The nanobody covers a largely helical surface of a UspA domain-containing protein: one face of a helix rich in acidic side chains, along with a neighboring loop and the edge of a strand. All structures and binding effects here are a model's predictions, and none has been measured.

Target: MTEQQAHRFERGTDGPKVIVAGVDGSDSSLRAAAYAAGLARRQGALLAIVYVQPVLAGGAALGAPVADTTEEIAQDLAAQIRESMERIKGIFDIRWEFHTFRGDPYNGLVKAADDLTADAVVVGASEQAGHRFVGSVAVRLVKAGRWPVTVVP

Starting nanobody: EVQLVESGGGLVQPGGSLRLSCAASGFTFKYFVMAWFRQAPGKEREGVSGIRTSRGRTYYADSVKGRFTISSDNAKNTVYLQMNSLRPEDTAVYYCARGAPTNNNILDPSRYQYWGKGTLVTVSS

Predicted complex (target, then binder):
Amino acid sequence: MTEQQAHRFERGTDGPKVIVAGVDGSDSSLRAAAYAAGLARRQGALLAIVYVQPVLAGGAALGAPVADTTEEIAQDLAAQIRESMERIKGIFDIRWEFHTFRGDPYNGLVKAADDLTADAVVVGASEQAGHRFVGSVAVRLVKAGRWPVTVVP
Amino acid sequence: EVQLVESGGGLVQPGGSLRLSCAASGFTFKYFVMAWFRQAPGKEREGVSGIRTSRGRTYYADSVKGRFTISSDNAKNTVYLQMNSLRPEDTAVYYCARGAPTNNNILDPSRYQYWGKGTLVTVSS
């Protein structure tokens, strides 16, 4: 194969440039982020990993101390993702960012996708009773019809 | 694969003590929520205690506060439940579970996808 003719299609120019991956800490959402990382690598796209922090009255979760538990959870998730990305850093060259938004998961993802001018959105499937199915956030994103949506089982 | 193996169950008299262990493998232990649940015959599975392995923060059901102590040894990927002052109503199969770091309802069994097989604790004279 001649080396000049192997690159007729230009990566990073002809496909998505920004891929948003929604994570909530569940294993399915982390699998979705991993899948999105593979897409971003192959496309030469930016991977924007987005966690939407819940907004609760008083900010405390049941059974948690009064302190900034929601912020601590987000920091731990960010650290987990950073460690995962560092493990592959020498193998793959992926541009990525971690973003937090506040509010409802759906509205937070829409805002993130708007602010980042996303070309595609990737989310994980929901699990219940050992079955995986498309959850309400994924259904709402598809119904909005604004981005290609990938649901990762 | 995530694997959770409980041990330490047995028969004990009221007022006695037991220590349960949960050996975990297949994931990076320090970034998760680990919890103990129990299920008595004919009853729903209920939360007993939980711990955030990254920071060591602990959670207890009201029925066990002051009697049970959860701890973890991150070097051994193991969670412990020290059960003191045991009562007949503590009789149950005890299950170890792993939850996501974003789980903010620690004692809710619906928040957990990975479970051990359980270890039986019987408290009777």

Numbering is sequential along each chain, not by an antibody scheme. Initially, the binder's CDR1 (K30, Y31) sits around target A79, Q80 and E83. CDR2 (R52, S54, R55, R57) follows the helix from target T69 to D76, and CDR3 (R98, A100, T102, Y114) reaches target D24, G25, D27, Y51 and I73. Each step makes substitutions in the incumbent, the best binder so far, and is compared with it.

## Step 1: positions 54 and 101

S54->R + P101->D is strongly disfavored by the calculation. S54 in CDR2 hydrogen-bonds to target D76, while P101 in CDR3 only grazes target G25, I73 and Q80. The variant has no reliable pose. An aspartate near this acidic helix may be repelled, but either substitution could be responsible.

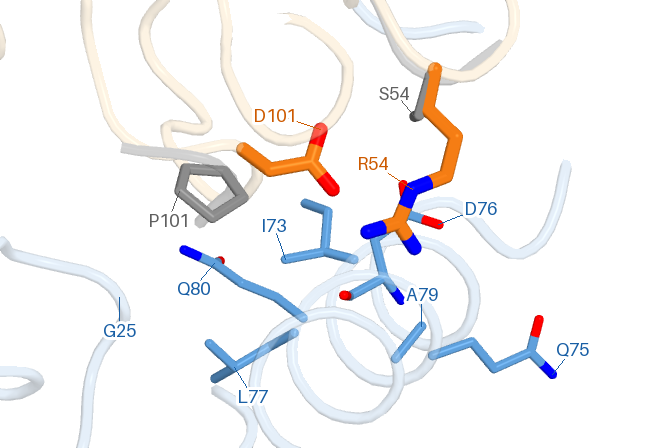
S54->R + P101->D laid onto the earlier pose near target G25, D76 and Q80, with old side chains gray, new ones orange and target residues blue. Each close-up shows one of several predicted models, with close polar atoms joined by dashes; the text counts only contacts that most of the models share.

## Step 2: position 31

With Y31->R, predicted affinity decreases sharply. The tyrosine lies against target A79, Q80 and E83 and hydrogen-bonds to E83. Arginine could in principle pair with that glutamate, yet the model cannot place the variant confidently, suggesting that charge is no replacement for the ring's packing.

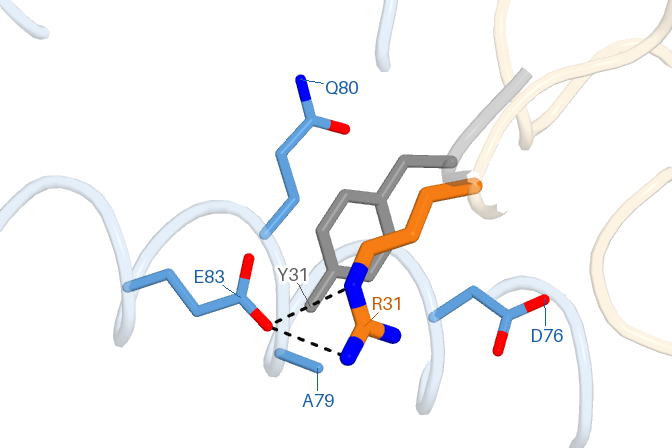
Y31->R beside target A79, Q80 and E83.

## Step 3: positions 55 and 114

R55->A + Y114->N scores below the incumbent, and its pose is uncertain. R55 rests on target E72 and forms a salt bridge with D76; Y114 packs against and hydrogen-bonds to target D27. Both replacements are probably too short to maintain those contacts.

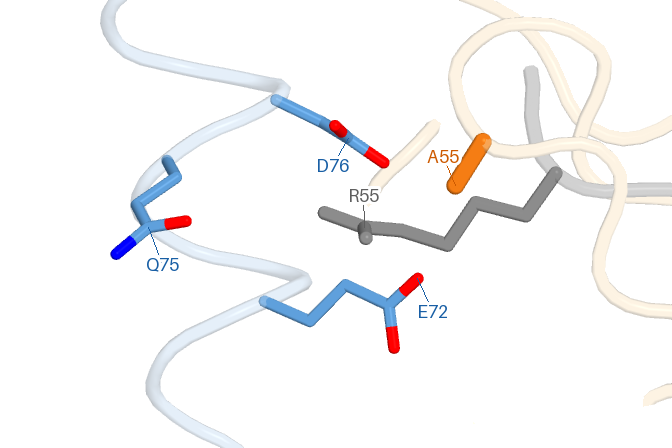
R55->A near target E72, Q75 and D76.

## Step 4: position 32

F32->Y is predicted to boost binding. This CDR1 phenylalanine only brushes target D27 and Q80, whereas tyrosine hydrogen-bonds to Q80. The added hydroxyl seems to give an existing ring a polar partner. Y32 is carried forward.

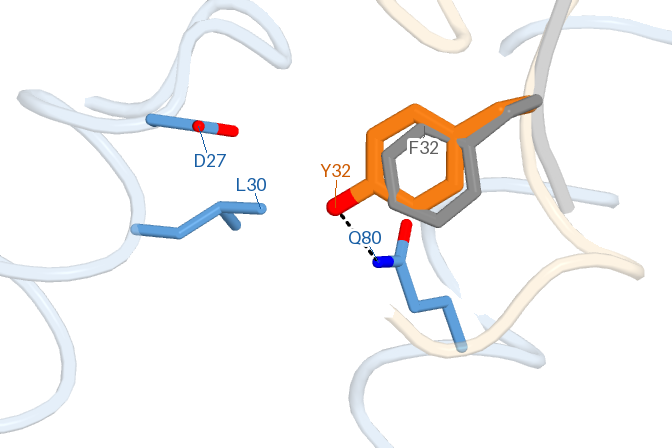
F32->Y with target D27, L30 and Q80.

## Step 5: position 52

The R52->L variant is predicted to bind far more weakly and lacks a dependable pose. R52 packs against target I73, so leucine might look suitable, but the arginine's reach or its charge near the acidic helix may matter. That packing contact alone does not explain the drop.

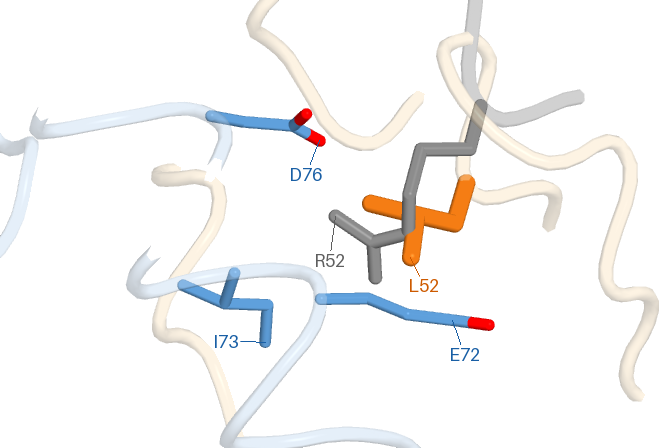
R52->L near target E72, I73 and D76.

## Step 6: positions 31 and 52

Y31->F + R52->Y is disfavored by the calculation. F31 retains the packing on target A79, Q80 and E83 but cannot hydrogen-bond to E83. Y52 still contacts target I73, without the positive charge. Elsewhere, binder Y59 gains contact with target P65 and binder T102 loses target G25. The cost cannot be assigned to one substitution.

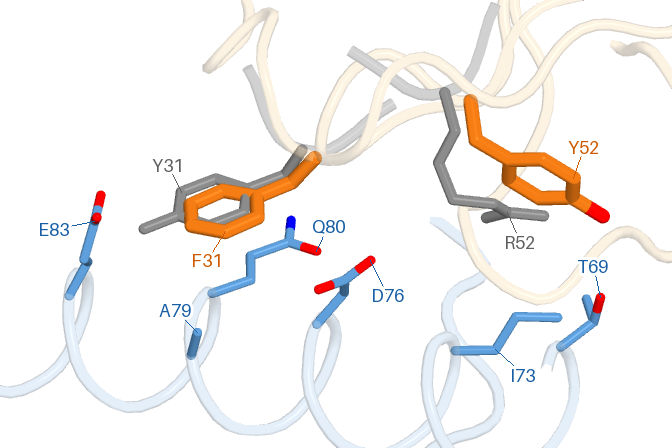
Y31->F + R52->Y along target I73, A79, Q80 and E83.

## Step 7: positions 30 and 31

K30->Q + Y31->V is predicted to diminish binding greatly, with no trustworthy pose. Glutamine cannot reproduce the salt bridge from K30 to target E83, and valine offers much less surface than the Y31 ring. Together they probably loosen CDR1's hold on the helix.

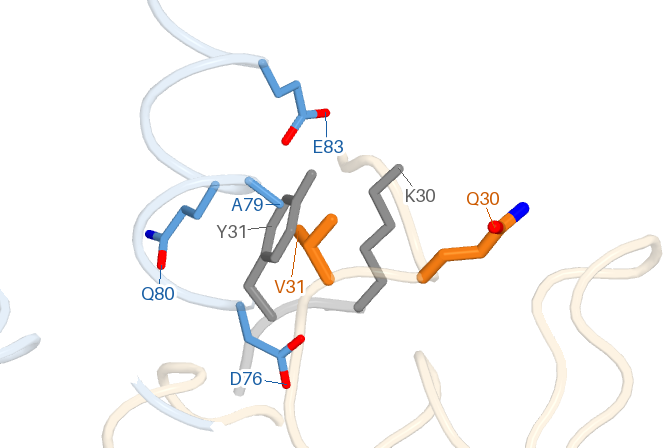
K30->Q + Y31->V near target A79, Q80 and E83.

## Step 8: positions 55 and 114

Predicted affinity decreases with R55->K + Y114->L. Lysine still rests on target E72 but loses the D76 salt bridge and a hydrogen bond that R55 makes to target Q75 in this incumbent. L114 gives up the hydrogen bond to target D27 and finds no stable contact. Binder Y31 also loses its hydrogen bond to target E83, and binder T102 its contact with G25. Lysine's charge apparently cannot stand in for arginine's geometry here.

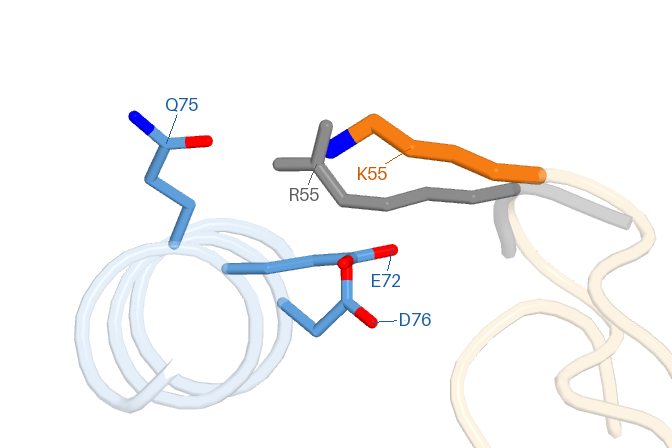
R55->K beside target E72, Q75 and D76.

## Step 9: positions 32 and 52

Y32->K + R52->M scores far below the incumbent and cannot be positioned with confidence. It removes the tyrosine that hydrogen-bonds to target Q80 and the arginine on target I73. Methionine is long and flexible, but this pair cannot show whether it would suffice alone.

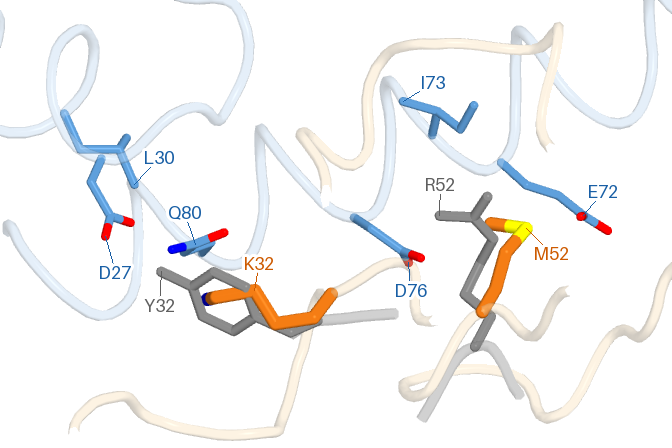
Y32->K + R52->M around target D27, I73 and Q80.

## Step 10: positions 31 and 54

The calculation heavily disfavors Y31->K + S54->G, and the binding mode is unresolved. The ring on target A79, Q80 and E83 is gone, as is the serine hydroxyl that bonds to target D76. As in step 2, a positive side chain seems a poor exchange for the ring, though glycine may contribute.

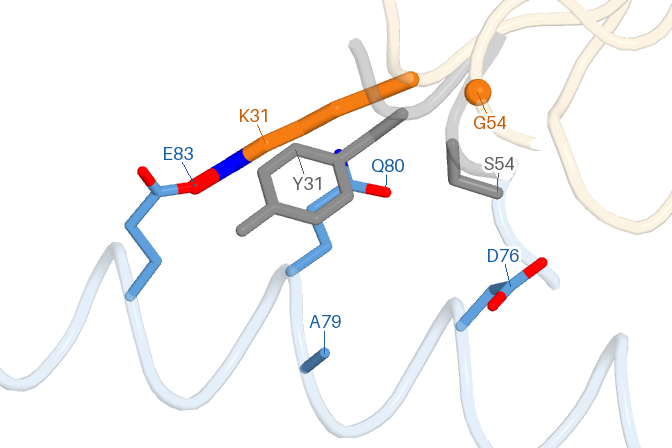
Y31->K + S54->G near target D76, A79, Q80 and E83.

## Step 11: positions 55 and 104

For R55->F + N104->G, predicted affinity decreases steeply and no convincing pose emerges. Phenylalanine cannot supply arginine's polar bonds to target Q75 and D76. N104 only skims target P54, L56 and I73, so losing R55 is the likelier cause, although glycine could also loosen CDR3.

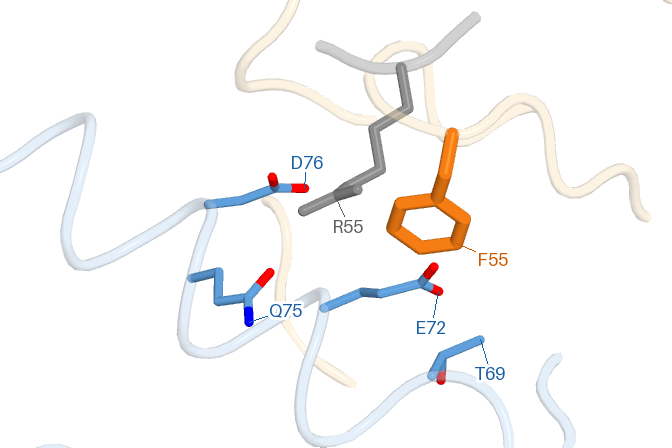
R55->F near target E72, Q75 and D76.

## Step 12: positions 32 and 52

Y32->V + R52->G is predicted to bind much more weakly, without a reliable pose. Valine cannot hydrogen-bond to target Q80, and glycine leaves no side chain to lay on target I73. Both losses plausibly contribute.

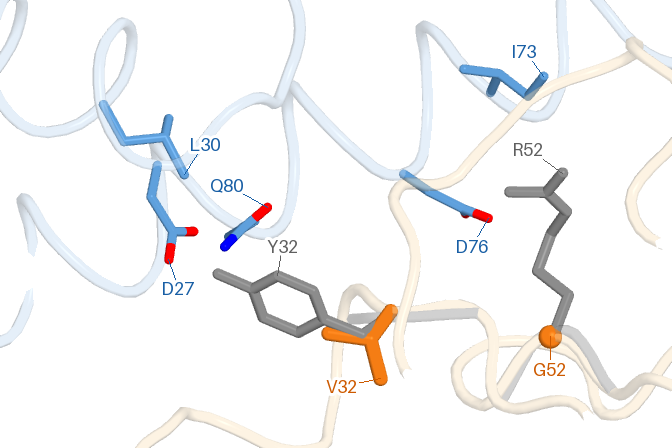
Y32->V + R52->G laid onto the earlier pose near target D27, I73 and Q80.

## Step 13: positions 98 and 105

R98->H + N105->M scores far below the incumbent, and its placement is uncertain. R98 forms a salt bridge with target D27 that the shorter, mostly neutral histidine is unlikely to keep. N105 has only glancing contact with target L62, which makes the arginine the main suspect.

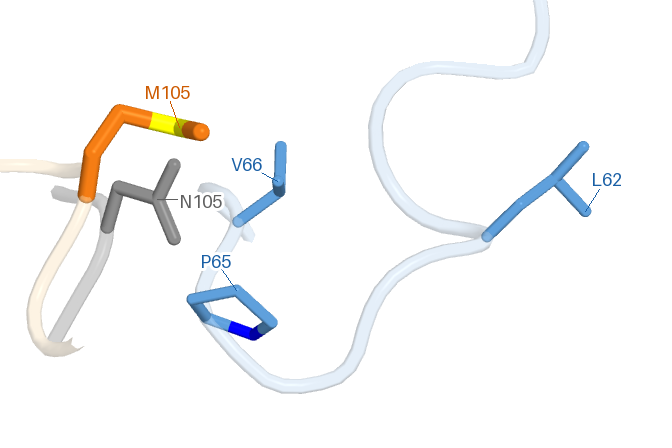
N105->M near target L62, P65 and V66.

## Step 14: positions 31 and 54

Y31->F + S54->Y is favored by the calculation. F31 again keeps its packing and drops the hydrogen bond to target E83. Y54 trades serine's hydrogen bond to target D76 for packing on D76 and A79. The pose shifts, and binder R55 loses its bond to target Q75. Broader contact with the helix may outweigh the lost bonds, though neither substitution is isolated. Both are kept.

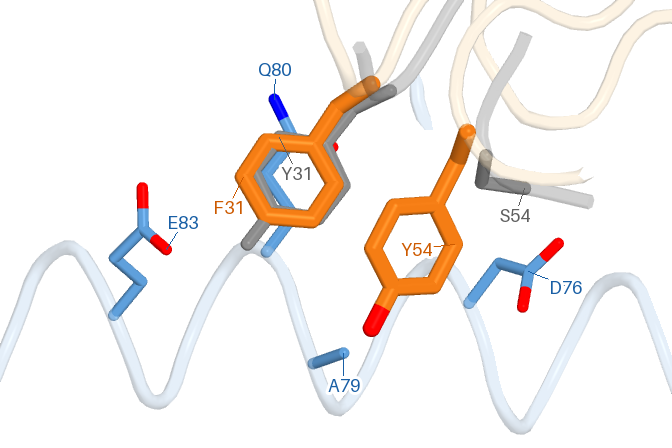
Y31->F + S54->Y against target D76, A79, Q80 and E83.

## Step 15: positions 52 and 55

R52->F + R55->N is predicted to diminish binding severely and yields no clear pose. R52 now only grazes target I73, but R55 packs on target E72 and D76 and retains the D76 salt bridge. Removing two positive charges facing an acidic helix is a plausible explanation.

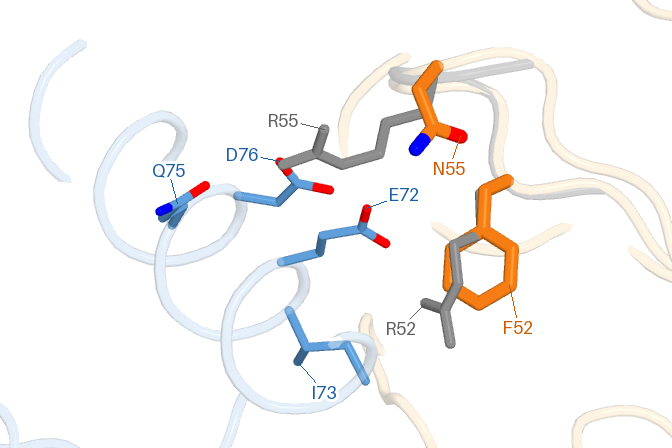
R52->F + R55->N laid onto the earlier pose near target E72, I73 and D76.

## Step 16: positions 54 and 101

With Y54->L + P101->V, predicted affinity increases. L54 keeps the packing on target D76 but not A79. P101 has been resting on target G25, whereas valine packs on D76 and L77. Binder A100 picks up target G25, and binder T102 gains L77. CDR3 seems to fit more closely against the helix's hydrophobic surface, although the two substitutions share the credit. Both join the incumbent.

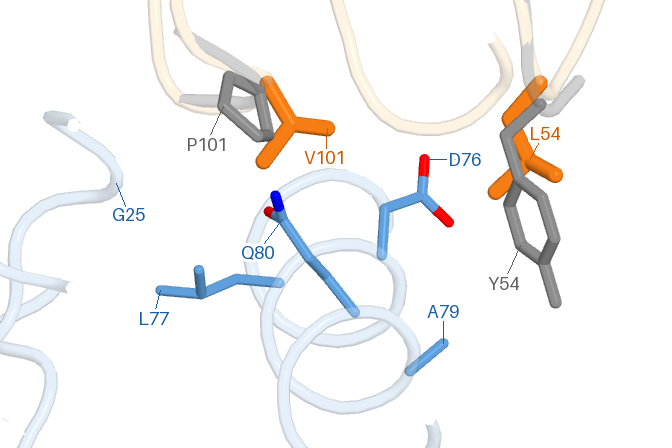
Y54->L + P101->V near target G25, D76, L77 and A79.

## Step 17: position 32

Y32->F scores about level with the incumbent. The hydrogen bond to target Q80 disappears, leaving only light contact with D27 and Q80. The contacts do not explain why the hydroxyl matters less than in step 4. Y32 stays.

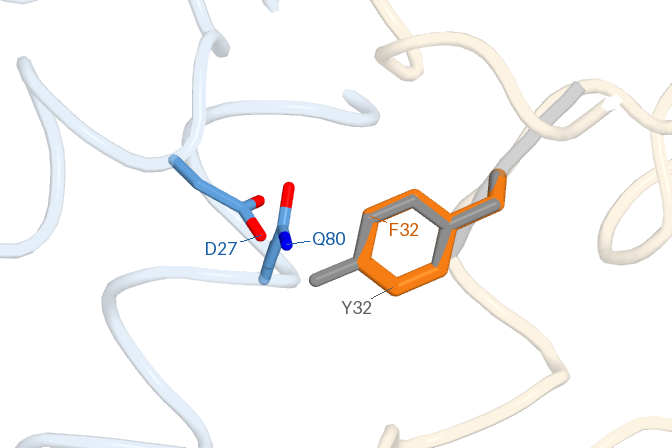
Y32->F beside target D27 and Q80.

## The resulting design

The best design is the one from step 16, carrying Y31->F + F32->Y + S54->L + P101->V. It has a confidently modelled interface and is predicted to bind far more tightly than the start.

Final nanobody: EVQLVESGGGLVQPGGSLRLSCAASGFTFKFYVMAWFRQAPGKEREGVSGIRTLRGRTYYADSVKGRFTISSDNAKNTVYLQMNSLRPEDTAVYYCARGAVTNNNILDPSRYQYWGKGTLVTVSS

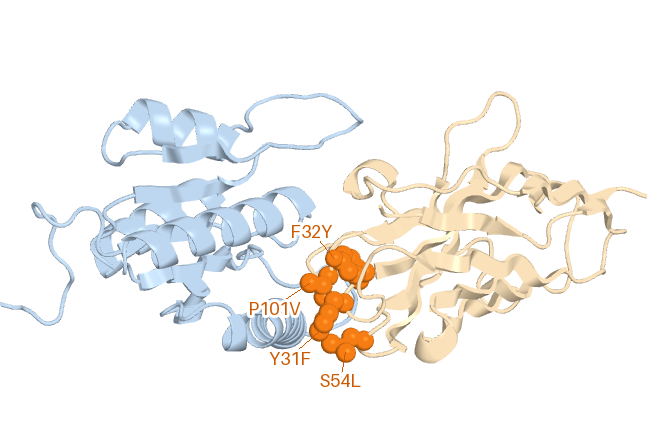
The final complex, with the target pale blue, the binder pale orange and side chains that differ from the start as orange spheres.

The predictions favor positive side chains facing the target's carboxylates: binder K30 with E83, R55 with D76, R57 with E72 and R98 with D27, where Y114 adds a hydrogen bond. The evidence for K30, R55, R98 and Y114 comes from paired substitutions, and R57 is never varied. Arginine is also preferred at binder position 52, over target I73.

Among these charges, the calculation favors close packing: an aromatic ring at binder position 31 over target A79, Q80 and E83, and leucine at 54 together with valine at 101 against target D76 and L77. Binder T102, also never varied, bonds to the backbone of target D24 and packs on Y51, I73 and L77. Position 32 suits an aromatic ring, with a hydroxyl for target Q80 helpful in one background and dispensable in another.

The predictions argue against replacing the salt-bridging residues or R52, shrinking the CDR1 rings, or adding charge at the packing positions, even when a target carboxylate lies nearby.